# Mutating a minibinder against the NrdR ATP-cone domain

The starting design was an 89-residue minibinder that laid two helices against a mostly helical patch on the ATP-cone domain of NrdR, a transcriptional repressor from Lacticaseibacillus casei.

Target sequence: LLVIKKNGTREEFNREKILKGLIRAAEKRPVTMEQMQSIVDSVENQLRAIGENEVSSQAIGEFVMSKLADVDDVAYIRFASVYRQFKDMSV

Starting binder: SITLKELADIIIELLENFLANDKEDDPPIAFENTLQFAIDVFKRFGALEFAKLAKKYRKKAKKAKTFKDRKKVLRKAIKAIKKLLKANQ

Modelled complex:
């Protein structure tokens, strides 16, 4: 499964990158490692169920945010702030 | 469920971190985008008075012509959000 970055380059899907982002976003929040791993598992399963061999990094971020919003609002906001990259985001 | 204090505090933290890491060669639109994010988050969680306040400062950031002036607008936005939070406690 390949990830198409915003700049058009491709890299292998790496669940550890997602998990690191969740850990940072959930710092000092009541979010367990099991909950974060469950989010990553759910996102990976959802992406593979689409059946395509390539996926945009934007789609991955949206799936993560949708799952995280059900777990912790603060972690959701922190993750979304990093993911949307203010310097490049259109209004 | 997020409280108004928690919501405002995380937005203040986000804006303060943006200022601390902001560089003069960053695109001017970045100031508007960070304030737009604050607007969207306040609206999502029903803090409409705070969203309206953030929108006021997004408009001021759009009109600012220099990097220094855009930073000043953002500092004022943070101060205004803190003041509004205190008034609601």

The binder's first helix set Ile10 against target Val74 and Ile77, Leu14 against target Ser81 and Phe86, and Phe18 against that same Phe86, while Glu13 formed a salt bridge with target Arg78. From the second helix, Phe37, Val41 and Phe45 converged on target Ile77, Asn33 and Thr34 met target Phe86, and Arg44 lay against target Tyr76.

Every structure and binding effect here is a computed estimate, and none was measured. Each design was compared with its parent, meaning the best design up to that point.

## The helical face around target Ile77 and Phe86

The first mutation was Phe37→Asn, and predicted binding worsened. In the parent, this second-helix ring covered target Ile77, Ala80 and Ser81. The mutant could not be placed on the target with confidence, so its contacts were unknown, but a short polar amide was presumably a poor substitute for a broad nonpolar surface. Phe37 stayed.

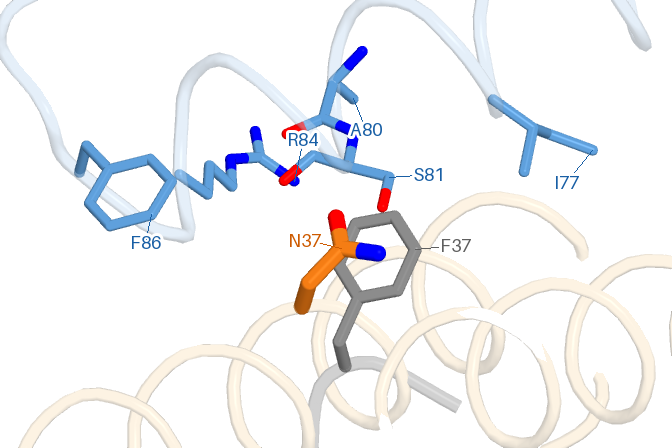
Phe37→Asn, with the old side chain in gray, the new one in orange, and target Ile77, Ala80, Ser81, Arg84 and Phe86 in blue. Here and below, any dashes link polar atoms that lie close in one sampled model; the text counts only contacts that most of the models share.

In the modelled complex, Ile10→Thr was a strongly affinity-enhancing change. On the first helix, isoleucine had touched target Val74 and Ile77, and threonine kept only Ile77. Elsewhere, binder Ile2 gained a backbone hydrogen bond to target Asp73 and binder Glu6 a salt bridge with target Arg29, while Leu14 lost target Phe86. The smaller side chain may have let this end of the binder settle where those polar pairs could form. This design became the parent.

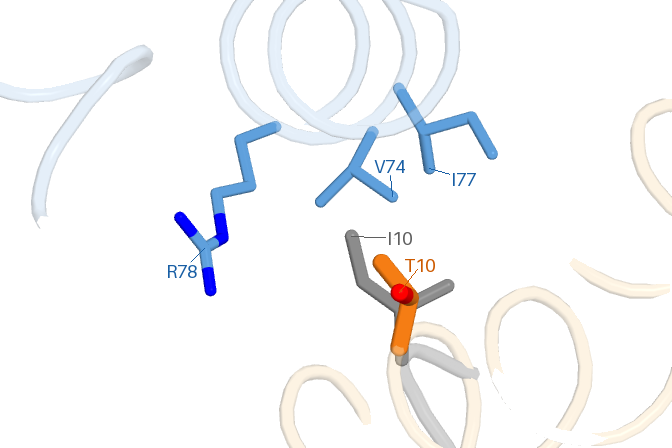
Ile10→Thr beside target Val74, Ile77 and Arg78.

For Thr34→Val, the prediction was that binding stayed flat. In the new parent, this second-helix threonine only grazed target Gln85. Valine, with a methyl in place of the hydroxyl, rested against target Phe86, and binder Asn21 added a backbone hydrogen bond to target Lys87. The extra contacts brought no clear benefit, so the mutation was left out.

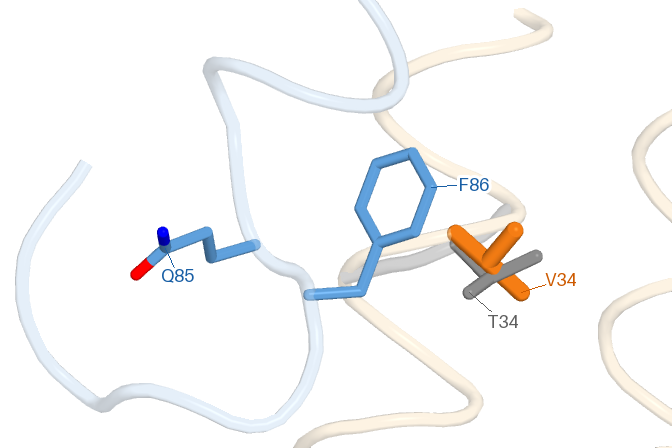
Thr34→Val with target Gln85 and Phe86.

Val41→Gly, when placed in the parent, shifted computed binding sharply for the worse. Valine had sat against target Ile77, whereas glycine made no lasting contact, and binder Arg44 lost its hydrogen bond to target Tyr76. Removing the side chain probably left a gap in the hydrophobic cluster, and glycine's flexibility may also have loosened the second helix. Val41 was kept.

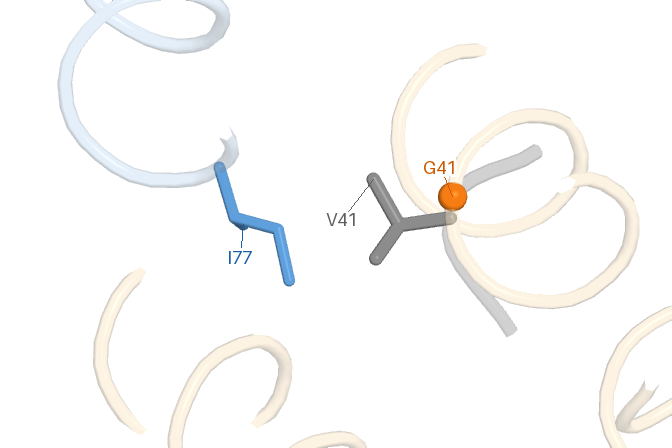
Val41→Gly next to target Ile77.

With Phe37→Met, the predicted association deteriorated badly. The parent's phenylalanine spanned target Ile77, Ala80, Ser81 and Gln85. Methionine held on to the polar Ser81 and Gln85 but gave up the nonpolar Ile77 and Ala80, and a new contact between binder Phe45 and target Tyr76 did not compensate. Hydrophobicity alone seemed insufficient, perhaps because a flexible chain could not fill the space of a flat ring. The parent stood.

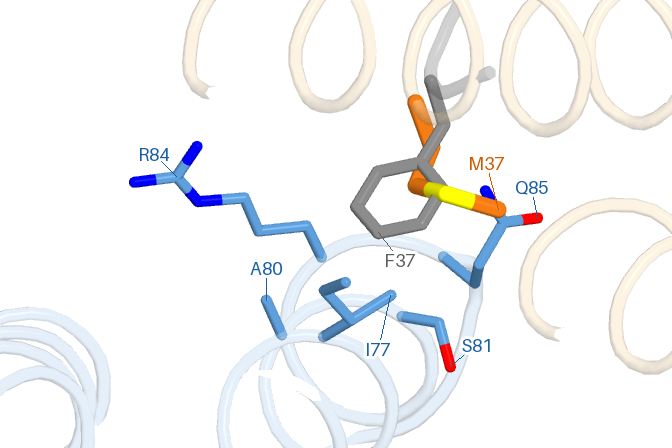
Phe37→Met among target Ile77, Ala80, Ser81, Arg84 and Gln85.

Next came Phe37→Tyr, for which predicted binding worsened greatly. Tyrosine still covered target Ile77, Ala80 and Ser81, exchanged Gln85 for Arg84, and hydrogen-bonded to the backbone of Ile77. Binder Asn21 also gained its backbone bond to target Lys87. These contacts did not explain the loss, though burying a hydroxyl may have cost more than its hydrogen bond returned. Phenylalanine again stayed.

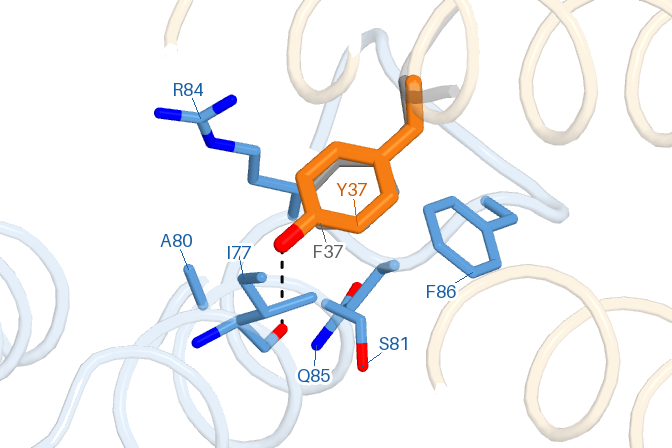
Phe37→Tyr with target Ile77, Ala80, Ser81 and Arg84 through Phe86.

## Target Arg78 and the stretch from Gln85 to Asp88

For the binder in complex with the target, Asn33→Lys was computed to be affinity-neutral. Asparagine, on the second helix, had only brushed target Asp88. Lysine lay against target Phe86 instead, and no salt bridge with the aspartate appeared. Placing a positive charge near a negative one did not guarantee a pair, and the mutation was not carried forward.

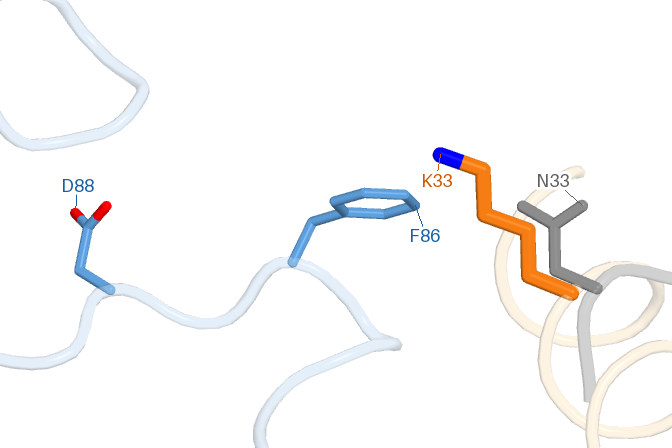
Asn33→Lys near target Phe86 and Asp88.

The call for Glu13→Gln was that predicted binding went down. Glutamine has nearly the shape of glutamate but no charge, and the first-helix salt bridge with target Arg78 gave way to no stable contact at all. Binder Arg44 also lost its hydrogen bond to target Tyr76, although Leu14 regained target Phe86 and Asn21 bonded to target Lys87. The missing charge pair was the likeliest cause, and Glu13 was retained.

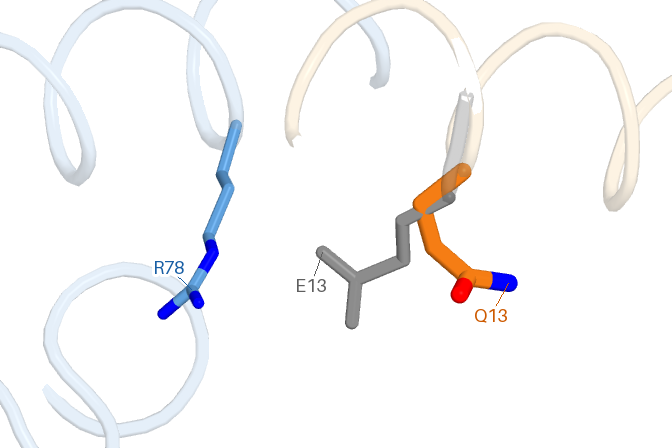
Glu13→Gln beside target Arg78.

Putting Thr34→Ile into the parent left modelled binding about where it was. Like valine, isoleucine replaced a glancing touch on target Gln85 with packing against Phe86, again accompanied by the bond from binder Asn21 to target Lys87. The position appeared to have room for a larger branched side chain without rewarding it, so threonine remained.

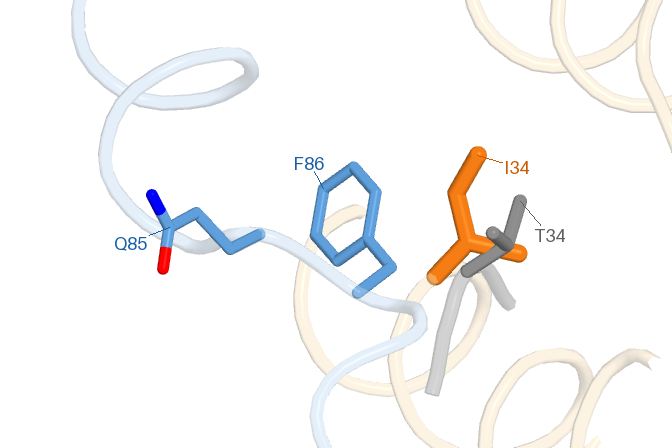
Thr34→Ile alongside target Gln85 and Phe86.

With Ile29→His, the association was predicted to hold. Binder Ile29, near the start of the second helix, had scarcely reached target Asp88, and histidine found no consistent partner. There was probably little to lose at this edge of the interface. The parent was unchanged.

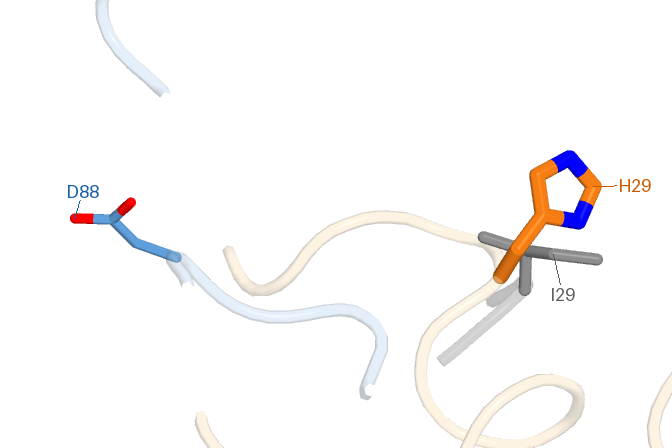
Ile29→His near target Asp88.

## Along the target from Asp73 to Phe86

The next design carried Phe45→His, and computed binding worsened markedly. From the second helix, phenylalanine had pressed against target Asp73 and Ile77. The histidine design gave no reliable bound arrangement to inspect. Its ring is aromatic too, but smaller and much more polar, which plausibly made it a poor cover for target Ile77. The mutation was dropped.

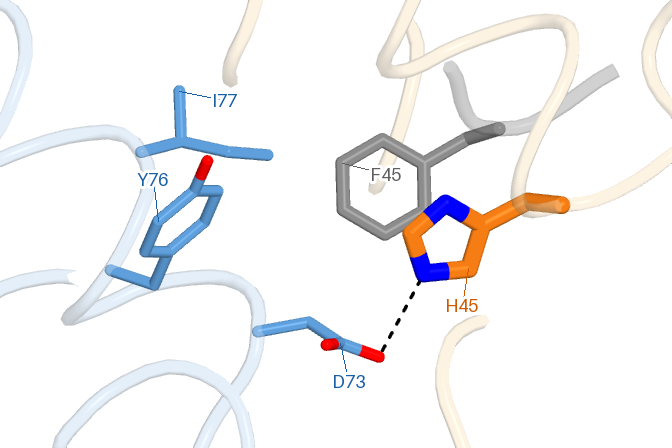
Phe45→His with target Asp73, Tyr76 and Ile77.

In the predicted complex, Leu14→Ile was an affinity-enhancing change. The parent's leucine, on the first helix, touched only target Ser81. Isoleucine kept that contact and reached target Ile77 and Phe86 as well. The two side chains are isomers, so moving the branch closer to the backbone probably improved the fit without adding bulk. Binder Asn21 also bonded to target Lys87, but that bond had already appeared in neutral and poorer designs, making it a weaker explanation. This design, carrying Thr10 and Ile14, became the parent.

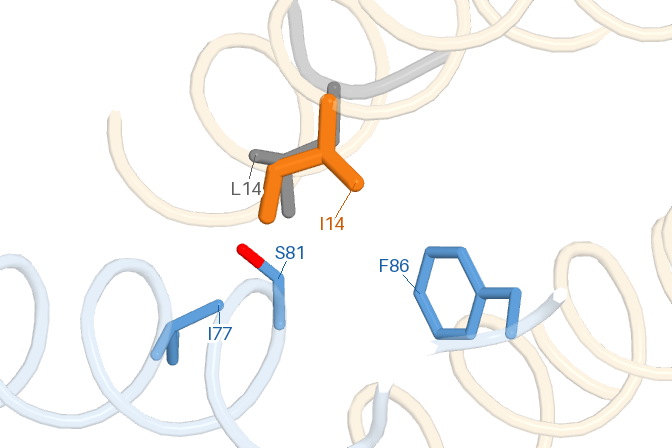
Leu14→Ile among target Ile77, Ser81 and Phe86.

For Thr34→Val in this new parent, the prediction was flat binding. Threonine now already rested on target Phe86, and valine did the same. Binder Pro27 picked up target Met89 while Ile14 lost target Phe86, possibly an even trade. The hydroxyl seemed to matter little in either background, and Thr34 stayed.

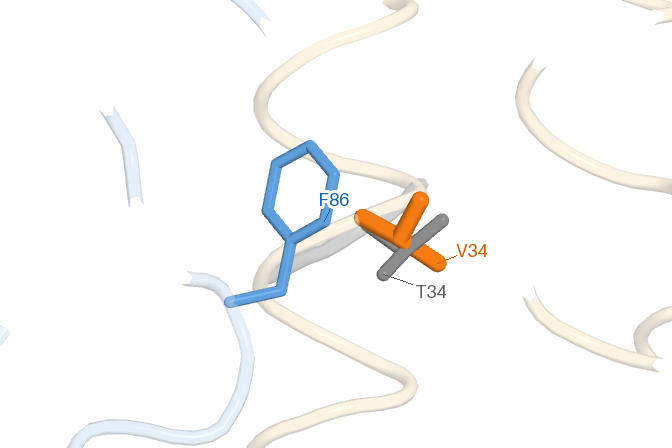
Thr34→Val next to target Phe86.

Phe45→Ile, introduced into the parent, moved predicted binding a long way in the unfavorable direction. The ring's contacts with target Asp73 and Ile77 vanished with nothing steady in their place, and binder Arg44 lost its hydrogen bond to target Tyr76. Isoleucine is hydrophobic but was probably too short to span the gap. Together with the histidine result, this suggested that the position needed both reach and a nonpolar surface. Phe45 was kept.

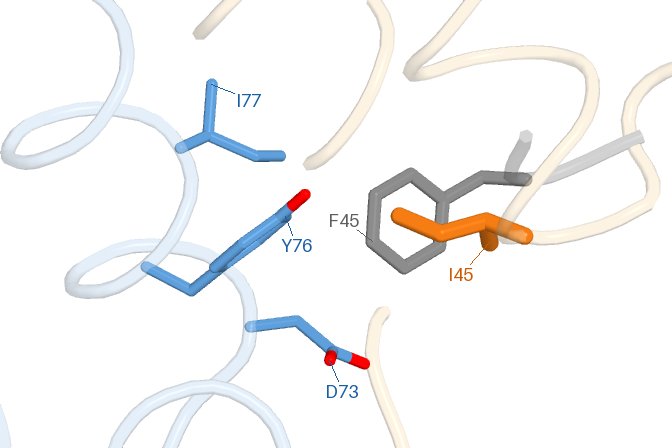
Phe45→Ile beside target Asp73, Tyr76 and Ile77.

With Ile14→Tyr, the modelled association deteriorated severely. Tyrosine still touched target Ser81 and gained a hydrogen bond to target Gln85, but gave up Ile77 and Phe86. The losses spread further, as binder Phe18 and Thr34 came off target Phe86 and binder Asp26 came off target Lys87. The bulky ring may have wedged this side of the interface apart. Ile14 remained.

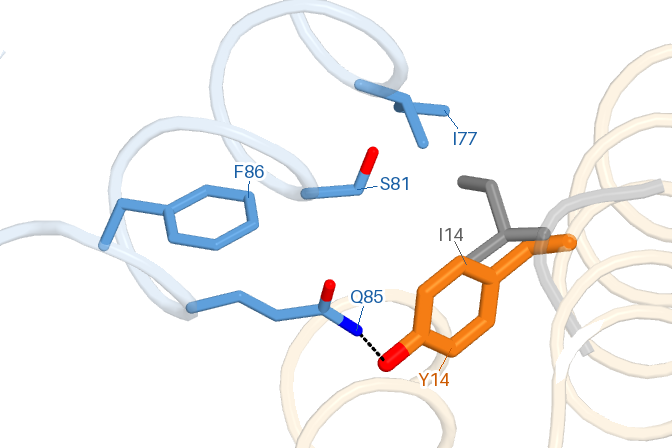
Ile14→Tyr with target Ile77, Ser81, Gln85 and Phe86.

## The rims at target Tyr76 and Val91

Another design carried Arg44→Lys, and predicted binding held. The second-helix arginine had both leaned on target Tyr76 and hydrogen-bonded to it, while lysine kept only the packing. That bond therefore looked dispensable, which suggested that its loss was not the main problem in the Gly41, Gln13 and Ile45 designs. With no clear gain from lysine, Arg44 stayed.

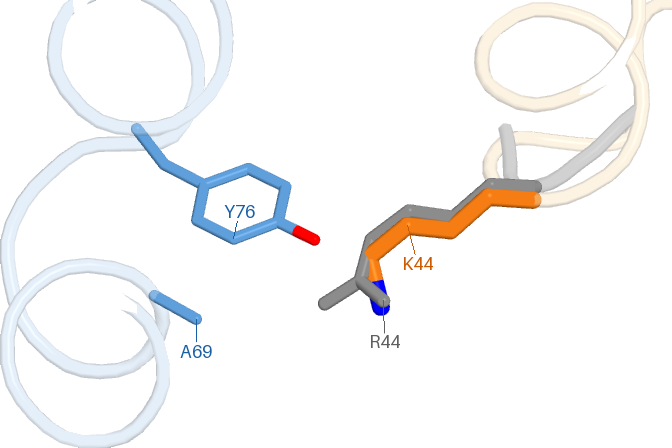
Arg44→Lys near target Ala69 and Tyr76.

In the computed complex, Ile29→Lys was an affinity-neutral change. Binder Ile29 lay against Val91 in the target's terminal loop in this parent, and lysine made no persistent contact. As with histidine, a polar side chain was tolerated, presumably because it could face solvent and the peripheral contact was worth little. The mutation was not adopted.

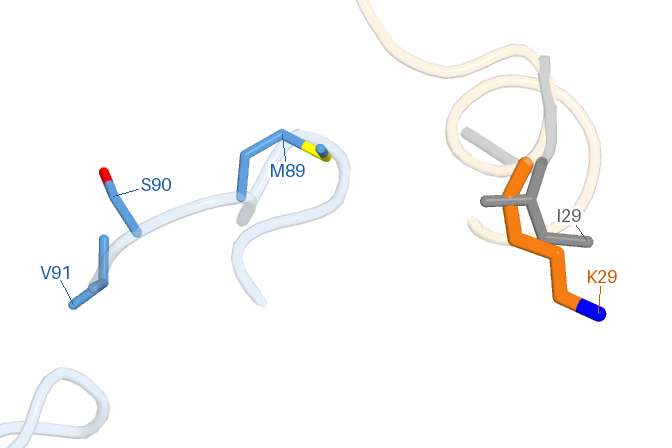
Ile29→Lys with target Met89, Ser90 and Val91.

## The whole interface

The best design overall combined Ile10→Thr and Leu14→Ile. It was predicted to bind far better than the start, and its interface was modelled with confidence.

Final binder: SITLKELADTIIEILENFLANDKEDDPPIAFENTLQFAIDVFKRFGALEFAKLAKKYRKKAKKAKTFKDRKKVLRKAIKAIKKLLKANQ

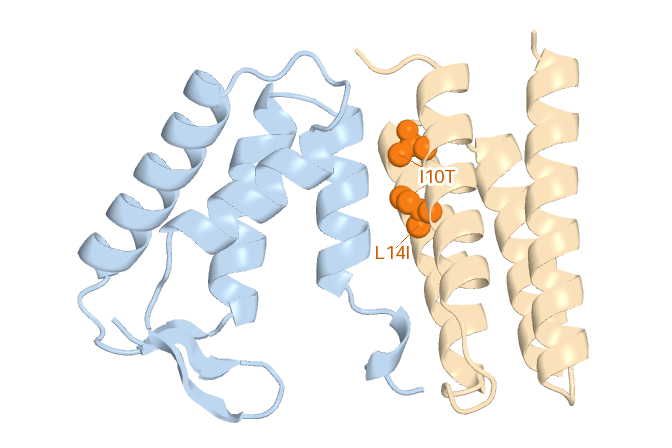
The whole final complex, with the target in pale blue, the binder in pale orange, and the changed side chains Thr10 and Ile14 as orange spheres.

The predictions favored a closely fitted, mostly nonpolar cluster around target Ile77. On the binder's second helix, that meant phenylalanine at 37 and 45, with valine between them at 41. On the first helix, they favored the small threonine at 10, isoleucine at 14 to bridge target Ile77 and Phe86, and a negative charge at 13 facing target Arg78. Binder positions 29, 33, 34 and 44 accepted the substitutions tried with little predicted effect.

The predictions argued against replacing either of those phenylalanines, even with another aromatic or hydrophobic residue, and against stripping the side chain from 41, neutralizing 13 or putting a bulky tyrosine at 14. New hydrogen bonds did not rescue tyrosine at 14 or 37, so at the center of this site, side-chain shape appeared to count for more than an added polar contact.